Client: My target is a DUF7166 domain-containing protein from Staphylococcus, possibly just one domain of it: MEQEQKDVIQDIYTTLGTTVGDKATEYEHHFKEGHNEWTETVDREQNLQAIIEWAIQQIENNFDGVK

The starting binder is this nanobody: QVQLVESGGALVQPGGSLRLSCAASGFSLSEYNVRWYRQAPGKEREWVAAILPGGGYATYEDSVKGRFTISRDDARNTVYLQMNSLKPEDTAVYYCAALKFLEITPNGIPIFEIHWGQGTQVTVSS

The two are predicted to dock like this:
């Protein structure tokens, strides 16, 4: 396994671990559209959904043969 | 120049069906989570459905599960929303948005790039 792939796995592992242990009920998400930036407050379900989607994308982007 | 354009909105009777399209130009949808939102007059915009890049995973708001289907055709750079068993409460302007993770900050805050369409009107009325 290449070092870059190991770094990606470590990032996923750490992020998921932090997310599972976080007991907050409100989370901040940041958005960019061109030169515009803003934040939105989301609940825990929305935050979990986003982090899971992020993890899937990291796996697909950095490892061949994963659908 | 980056653009998303929705199409397919129309007036239909309750129980009818419509298929909405969301076409991108100036960038590739293949890397983006594409979501449909809707906004009825006097109400806040609400999330309806989403489809992830690559794997084809789709999720839906509870009130549309079983009636709406989101799909993607990356070769045509287009995402679709098939709407069946339409109800008057589905009446709204429907927007698509393309959303991509840029990073998660050291504080654990996700940062997204997002592009919005201009919307297409769906009216369900007898």
């Amino acid at each position: 396994m290449e070092q870059e792939q190991k770094d990606v796995i470590q990032d996923i592992y750490t992020t998921l671990g932090t997310t599972v242990g976080d007991k907050a009920t409100e989370y901040e998400h940041h958005f960019k559209e061109g030169h515009n930036e803003w934040t939105e407050t989301v609940d825990r379900e929305q935050n979990l959904q986003a982090i899971i989607e992020w993890a899937i994308q990291q796996i697909e982007n950095n490892f061949d043969g994963v659908k | 120049q980056v653009q998303l354009v929705e199409s397919g909105g129309a007036l239909v009777q309750p129980g009818g069906s419509l298929r909405l399209s969301c076409a991108a130009s100036g960038f590739s949808l293949s890397e983006y989570n594409v979501r449909w939102y809707r906004q009825a007059p006097g109400k806040e915009r609400e999330w309806v459905a989403a489809i992830l890049p690559g794997g084809g995973y789709a999720t839906y708001e509870d009130s549309v599960k079983g009636r709406f289907t989101i799909s993607r055709d990356d070769a045509r750079n287009t995402v679709y929303l098939q709407m069946n068993s339409l109800k008057p409460e589905d009446t709204a302007v429907y927007y698509c948005a393309a959303l991509k993770f840029l990073e998660i900050t050291p504080n654990g805050i996700p940062i997204f790039e997002i592009h919005w369409g201009q919307g297409t009107q769906v009216t369900v009325s007898s």

How does it sit on the target?

Consultant: Every structure and outcome here comes from comparing computed models, not from measurement. Numbering is sequential along each chain, with no antibody scheme.

The binder's CDR3 runs along a target strand: Pro110, Phe112 and Ile114 make backbone hydrogen bonds with the target's His30 and Lys32, while Ile109 and Ile111 add packing. On the helical surface, binder Phe101 and Ile104 meet target Trp54, and binder Asn33 and Arg35 engage target Glu53. CDR2 lies across the target's Glu53, Ile56, Gln57 and Glu60.

Client: What does F112H+I114E do? Phe112 rests against target His29 and Phe31, and Ile114 against target Phe31 and Trp38.

Consultant: Predicted affinity is lower than for the starting design, which stays the baseline. The backbone bonds survive and His112 hydrogen-bonds to target His29, but Glu114 loses target Trp38 and sits near target Glu40. Lost hydrophobic contact and charge repulsion are plausible costs, though neither substitution is isolated.

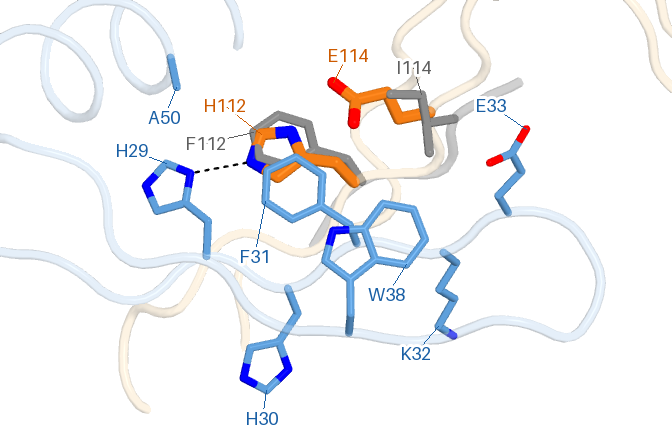
F112H+I114E beside target His29, Phe31 and Trp38, with old side chains gray, new ones orange and target residues blue. Throughout, dashed lines are the polar contacts of just the one model drawn; the text follows the consensus of the predictions, so the two can differ.

Client: And L52Y, in CDR2? The leucine lies against target Glu53 and Ile56.

Consultant: This mutant ranks worse, and it cannot be placed reliably on the target. Tyrosine may be too bulky against the helix, but there are no dependable contacts to confirm that.

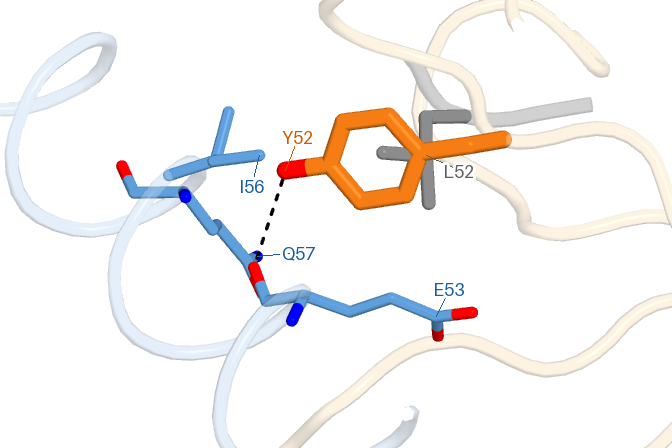
L52Y near target Glu53, Ile56 and Gln57.

Client: How about I111V? Ile111 touches target His30 and Lys32.

Consultant: Predicted affinity is essentially unchanged, so the baseline keeps isoleucine. Valine reaches the same residues, which suggests that the extra carbon is dispensable. Both side chains branch at the beta carbon, a shape that suits strands.

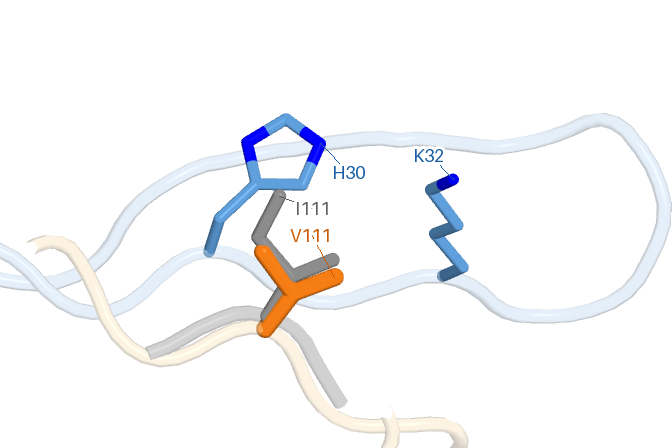
I111V alongside target His30 and Lys32.

Client: What happens with I104G, where the isoleucine leans on target Trp54?

Consultant: It is predicted to weaken binding greatly, and no trustworthy pose emerges. Glycine removes the hydrophobic side chain and makes the loop more flexible, and either could explain the loss.

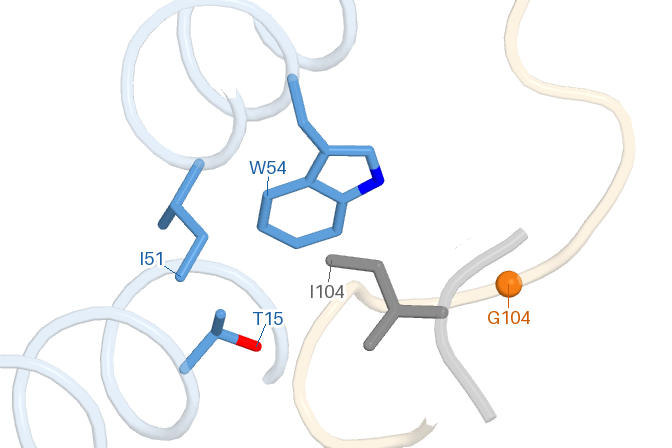
I104G with target Thr15, Ile51 and Trp54.

Client: Take F101W+L102E. Phe101 contacts target Ala50 and Trp54, while Leu102 only grazes target Lys32.

Consultant: The pair ranks worse than the baseline, with its placement uncertain. A larger ring might crowd the helix, or the new charge might be unwelcome, but the two effects cannot be separated.

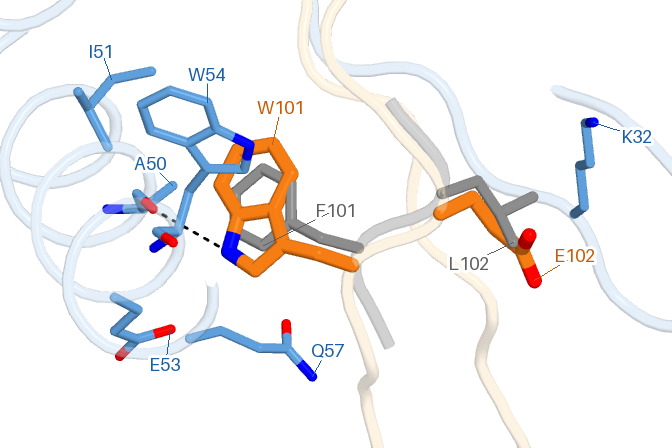
F101W+L102E among target Lys32, Ala50 and Trp54.

Client: What about P110H+F112E? Both original residues touch target His29 and bond to the strand's backbone, and Phe112 also covers target Phe31.

Consultant: Predicted affinity is far lower. Without a reliable pose, I can only infer that losing proline's rigidity, the aromatic ring or both undermines the strand pairing.

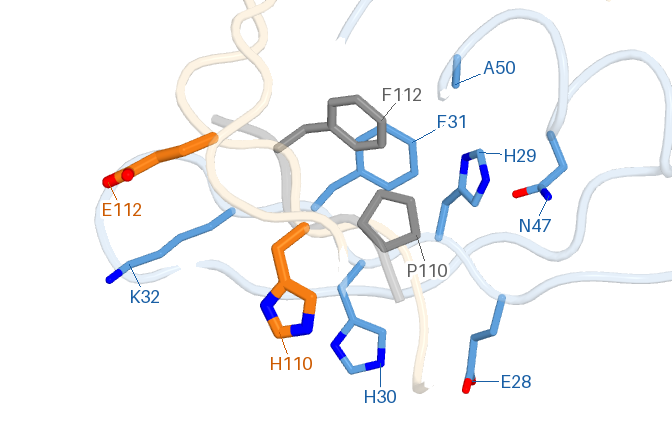
P110H+F112E by target His29, His30, Phe31 and Lys32.

Client: How does K100R+I109M fare? Lys100 has no consistent partner, and Ile109 meets target His30.

Consultant: It is predicted to strengthen binding and becomes the baseline. Met109 keeps target His30 and extends to Glu28, while binder Tyr57 gains contact with target Ile56. Arg100 still has no regular partner. Methionine's longer, flexible reach is an appealing explanation, but arginine could contribute indirectly.

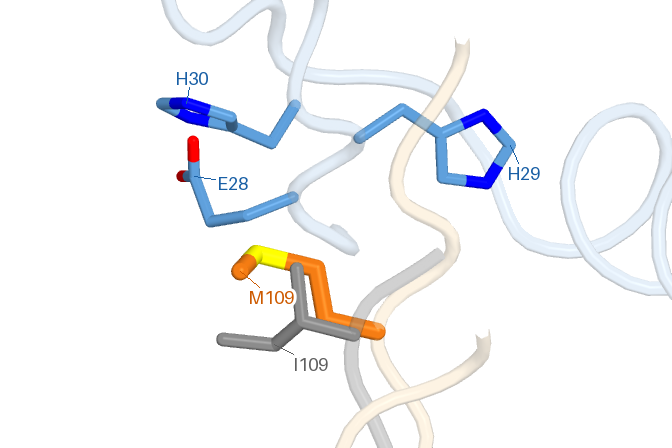
I109M along target Glu28, His29 and His30.

Client: From there, what does F101P+M109I do? Phe101 now touches target Ala50, Glu53, Trp54 and Gln57, and Met109 spans target Glu28 and His30.

Consultant: That mutant ranks far worse. Pro101 retains only target Trp54 and Gln57, and Ile109 gives up Glu28. Binder Tyr57 leaves target Ile56, although Phe112 picks up target Ala50. Proline probably covers the helix poorly and may distort the loop, but the reversion at 109 could share the blame.

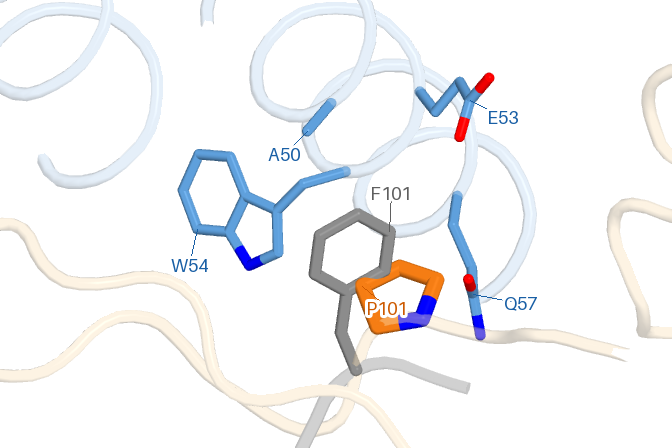
F101P facing target Ala50, Glu53, Trp54 and Gln57.

Client: And T59S+I111L? Thr59 brushes target Gln49, and Ile111 sits against target His30 and Lys32.

Consultant: Together they are predicted to weaken binding. Ser59 has no persistent contact, and Leu111 keeps His30 but loses Lys32. Since valine preserves both, beta branching may matter more than size, though a cost from serine remains possible.

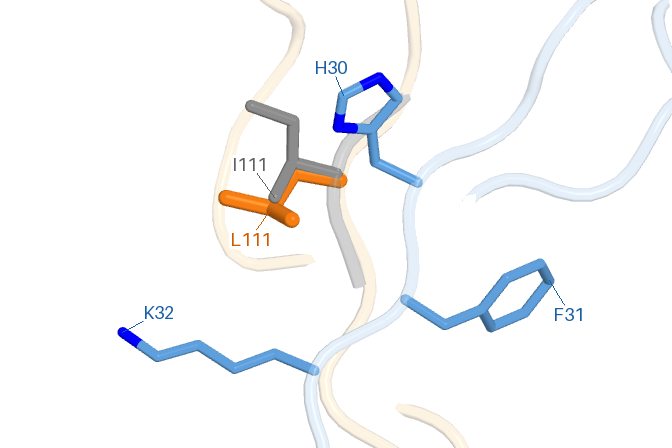
I111L next to target His30, Phe31 and Lys32.

Client: What about F101A alone? That replaces the ring lying across target Ala50, Glu53, Trp54 and Gln57.

Consultant: Predicted affinity is lower. Ala101 still touches Trp54 and its backbone hydrogen-bonds to Gln57, but the Ala50 and Glu53 contacts disappear, as does binder Tyr57's contact with target Ile56. This single substitution suggests that the ring's broad coverage is useful in itself.

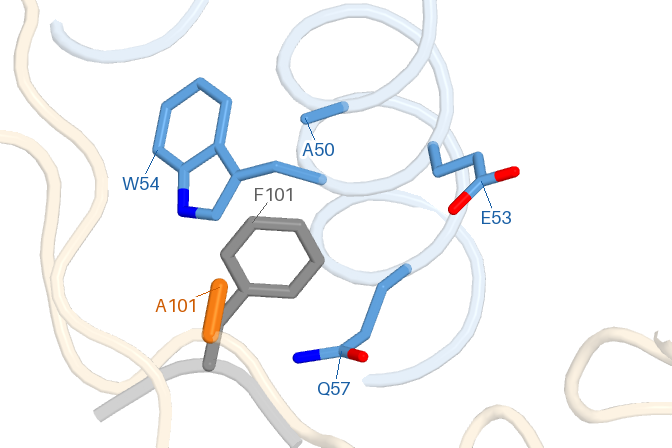
F101A opposite target Ala50, Glu53, Trp54 and Gln57.

Client: Back in CDR2, binder Pro53 rests on target Gln57. What comes of P53A?

Consultant: It ranks better and is carried forward as the baseline. Ala53 only skims target Gln57 and Glu60. However, binder Asn33 switches its hydrogen bond from target Glu53 to Gln57, and the Gly55 backbone regains the bond to target Glu60 seen at the start. Removing proline's constraint may let neighboring residues settle more favorably.

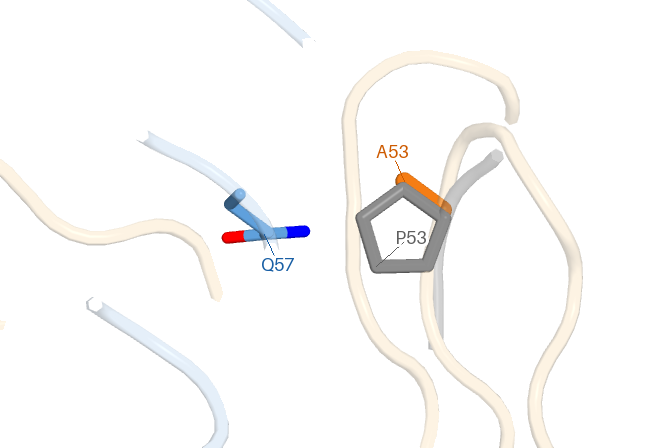
P53A beside target Gln57.

Client: Consider G54K+G55Y+I114L. Gly54 lightly touches target Glu60, Gly55 bonds to it, and Ile114 contacts target Phe31 and Trp38.

Consultant: This combination is predicted to weaken binding sharply. Lys54 meets target Glu60 and hydrogen-bonds to Asn61, Leu114 keeps the old contacts, and binder Asn33 regains target Glu53. But Tyr55 loses the backbone bond, and binder Leu52 and Tyr57 both leave target Ile56. The added bulk may displace CDR2, although leucine cannot be cleared of blame.

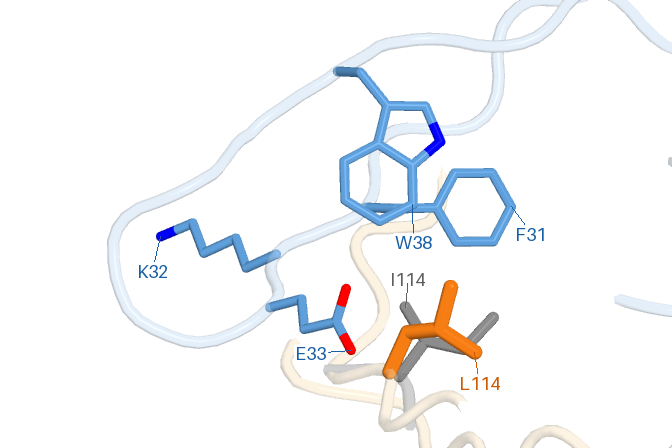
I114L with target Phe31, Lys32, Glu33 and Trp38.

Client: What does P110A do? The proline sits against target His29 and shares a backbone bond with His30.

Consultant: Predicted affinity is much lower. Ala110 keeps both interactions, so local contacts do not explain it. Elsewhere, binder Ile104 gains target Ile51, while the bonds from Asn33 to target Gln57 and Gly55 to target Glu60 vanish. Proline may hold CDR3 in a shape that positions the wider interface.

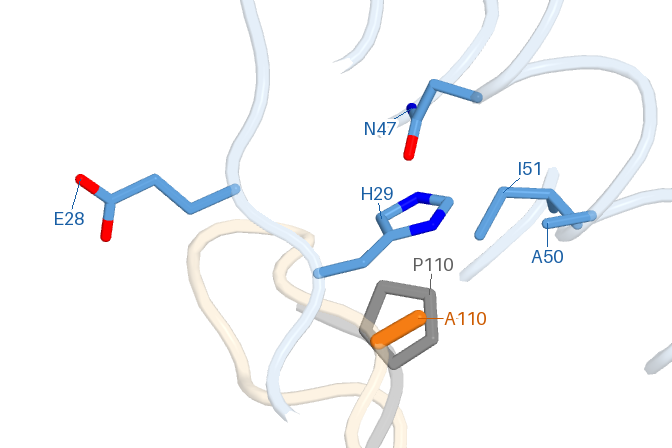
P110A near target Glu28, His29, Asn47 and Ile51.

Client: And I111E, at the isoleucine touching target His30 and Lys32?

Consultant: It ranks worse. Despite the opposite charges, Glu111 forms no salt bridge with Lys32 and loses that contact. Binder Arg45 also loses a salt bridge to target Glu40, though Met109 gains target His29. The lysine probably serves here as a packing surface, through its hydrocarbon stem.

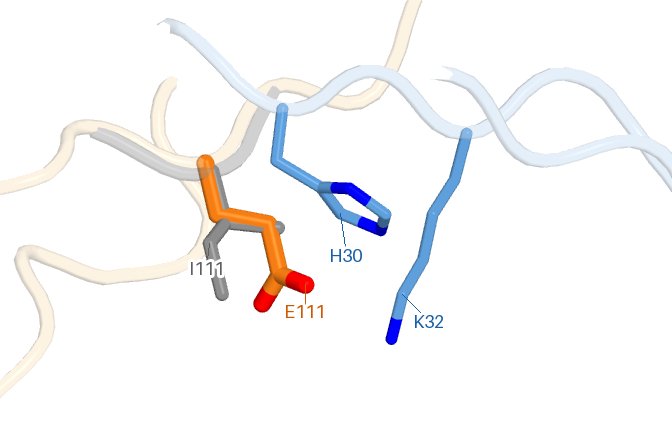
I111E by target His30 and Lys32.

Client: How about A50H+G55K? The binder's Ala50 just reaches target Glu53, and Gly55 has its backbone bond to target Glu60.

Consultant: The mutant ranks about level with the baseline and is not adopted. His50 packs against and hydrogen-bonds to Glu53. Lys55 trades Glu60 for a bond to the target's Val66 backbone and contact with Lys67, while binder Arg45 loses target Glu40. The gains and losses may simply cancel.

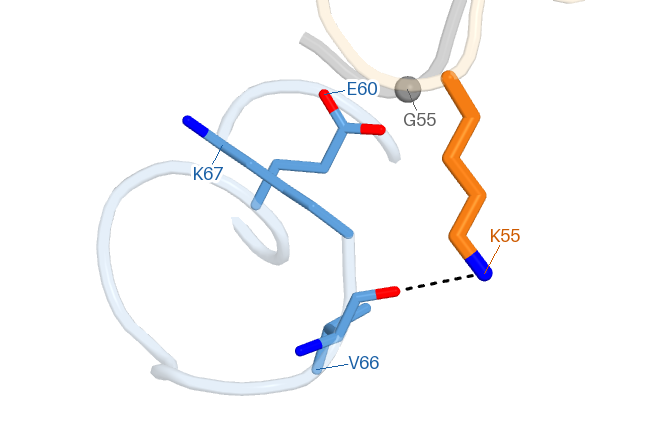
G55K with target Glu60, Val66 and Lys67.

Client: What of G55A+I111V+F112Y? Gly55 bonds to target Glu60, Ile111 meets target His30 and Lys32, and Phe112 covers target His29 and Phe31.

Consultant: Predicted affinity is higher, making this the baseline. Those contacts all persist, and Tyr112 adds a hydrogen bond to His29. Met109 gains target His29 and Ile114 gains target Glu33, while binder Asn33, Arg45 and Tyr57 lose target Gln57, Glu40 and Ile56, respectively. Tyrosine plausibly helps by adding a hydroxyl while preserving the ring. Valine alone is neutral in the starting design, but the credit here belongs to the combination.

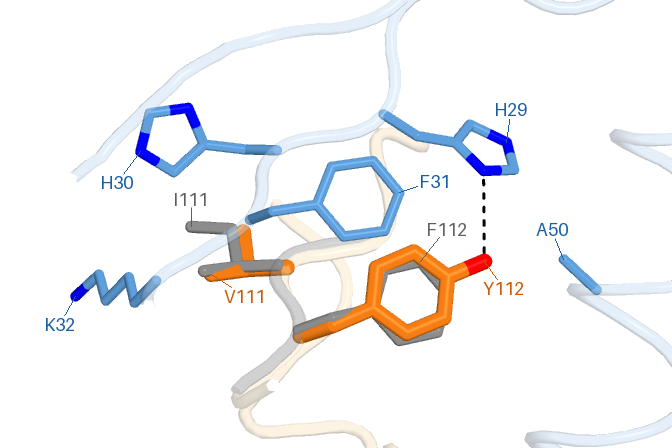
I111V+F112Y along target His29, His30, Phe31 and Lys32.

Client: How does F101L+I104F+I114Y compare? Phe101 touches target Ala50, Glu53 and Trp54, Ile104 shares Trp54, and Ile114 meets target Phe31, Glu33 and Trp38.

Consultant: It ranks far worse and has no dependable pose. All the replacements offer hydrophobic surface, so shape probably matters as well, though I cannot say which position suffers most.

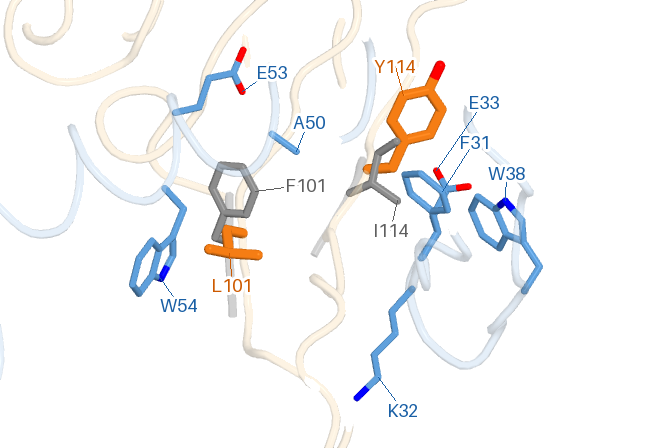
F101L+I114Y among target Phe31, Trp38, Ala50 and Trp54.

Client: And N33R, in CDR1? In this baseline, binder Asn33 makes only glancing contact with target Glu53.

Consultant: It is predicted to weaken binding severely. Arg33 lies against Glu53 and forms a salt bridge, so the contacts do not account for the result. Binder Arg35 already pairs with that glutamate, and another large cation nearby might bring crowding or repulsion.

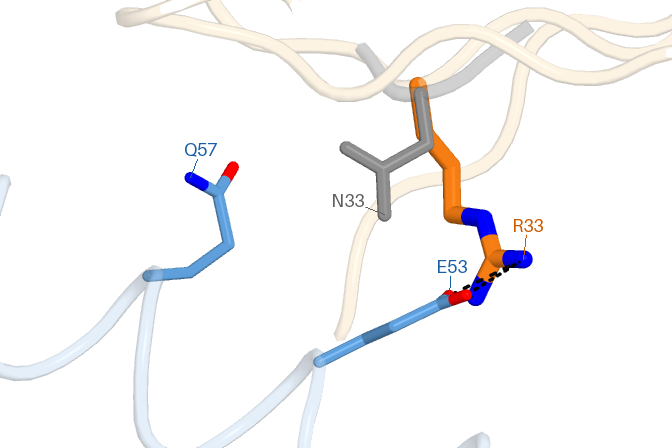
N33R facing target Glu53 and Gln57.

Client: What about P110T+V111Q+H115N? Pro110 contacts target His29, Val111 contacts target His30 and Lys32, and His115 grazes target Glu33.

Consultant: Predicted affinity is far lower, so the baseline stands. Thr110 and Asn115 keep the old contacts, but Gln111 loses Lys32, which binder Leu102 now touches. Met109 leaves target Glu28 and His29, and Ile114 leaves target Glu33. Losing proline fits the P110A result, and losing Lys32 echoes leucine and glutamate at 111, so both may contribute.

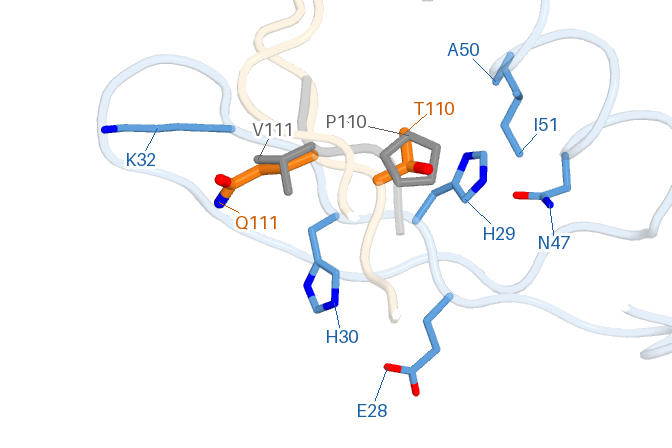
P110T+V111Q beside target Glu28, His29, His30 and Lys32.

Client: Which design comes out best overall?

Consultant: The one carrying P53A+G55A+K100R+I109M+I111V+F112Y. It ranks far better than the start, and its interface is predicted with confidence. Its sequence is: QVQLVESGGALVQPGGSLRLSCAASGFSLSEYNVRWYRQAPGKEREWVAAILAGAGYATYEDSVKGRFTISRDDARNTVYLQMNSLKPEDTAVYYCAALRFLEITPNGMPVYEIHWGQGTQVTVSS

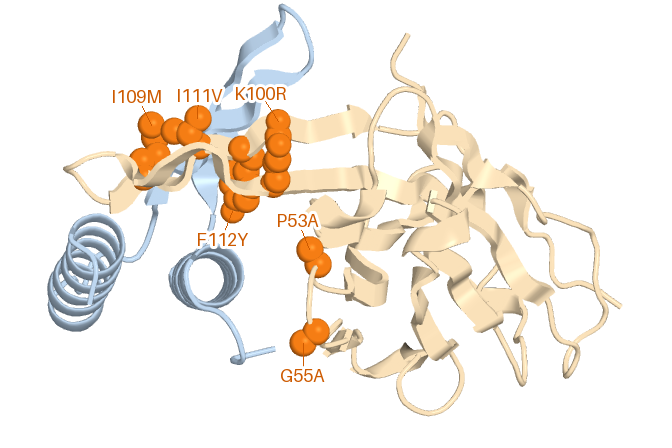
The whole final complex, with the target pale blue, the binder pale orange and side chains that differ from the start shown as orange spheres.

Client: So what does this target want from a binder?

Consultant: The predictions favor a CDR3 that pairs its backbone with target His30 and Lys32 and covers that strand with well-fitted side chains. On the binder, that means proline at 110, beta-branched valine or isoleucine at 111, tyrosine or phenylalanine at 112, and isoleucine at 114 against target Phe31 and Trp38. Methionine fits at 109, although the evidence for 109, 112 and 114 comes only from combined substitutions.

Against the helix, they favor binder Phe101 and Ile104 around target Trp54, Arg35 paired with target Glu53, and Leu52 against target Ile56. Small residues suit binder positions 53 to 55, where the backbone reaches target Glu60.

They argue against replacing binder Pro110, stripping the side chain from 101 or 104, or placing tyrosine at 52 or arginine at 33. Every mutant that introduces glutamate into CDR3 also ranks worse. In these models, an added hydrogen bond or salt bridge is not enough by itself, and the safer choice is to preserve the hydrophobic fit and shape of CDR3.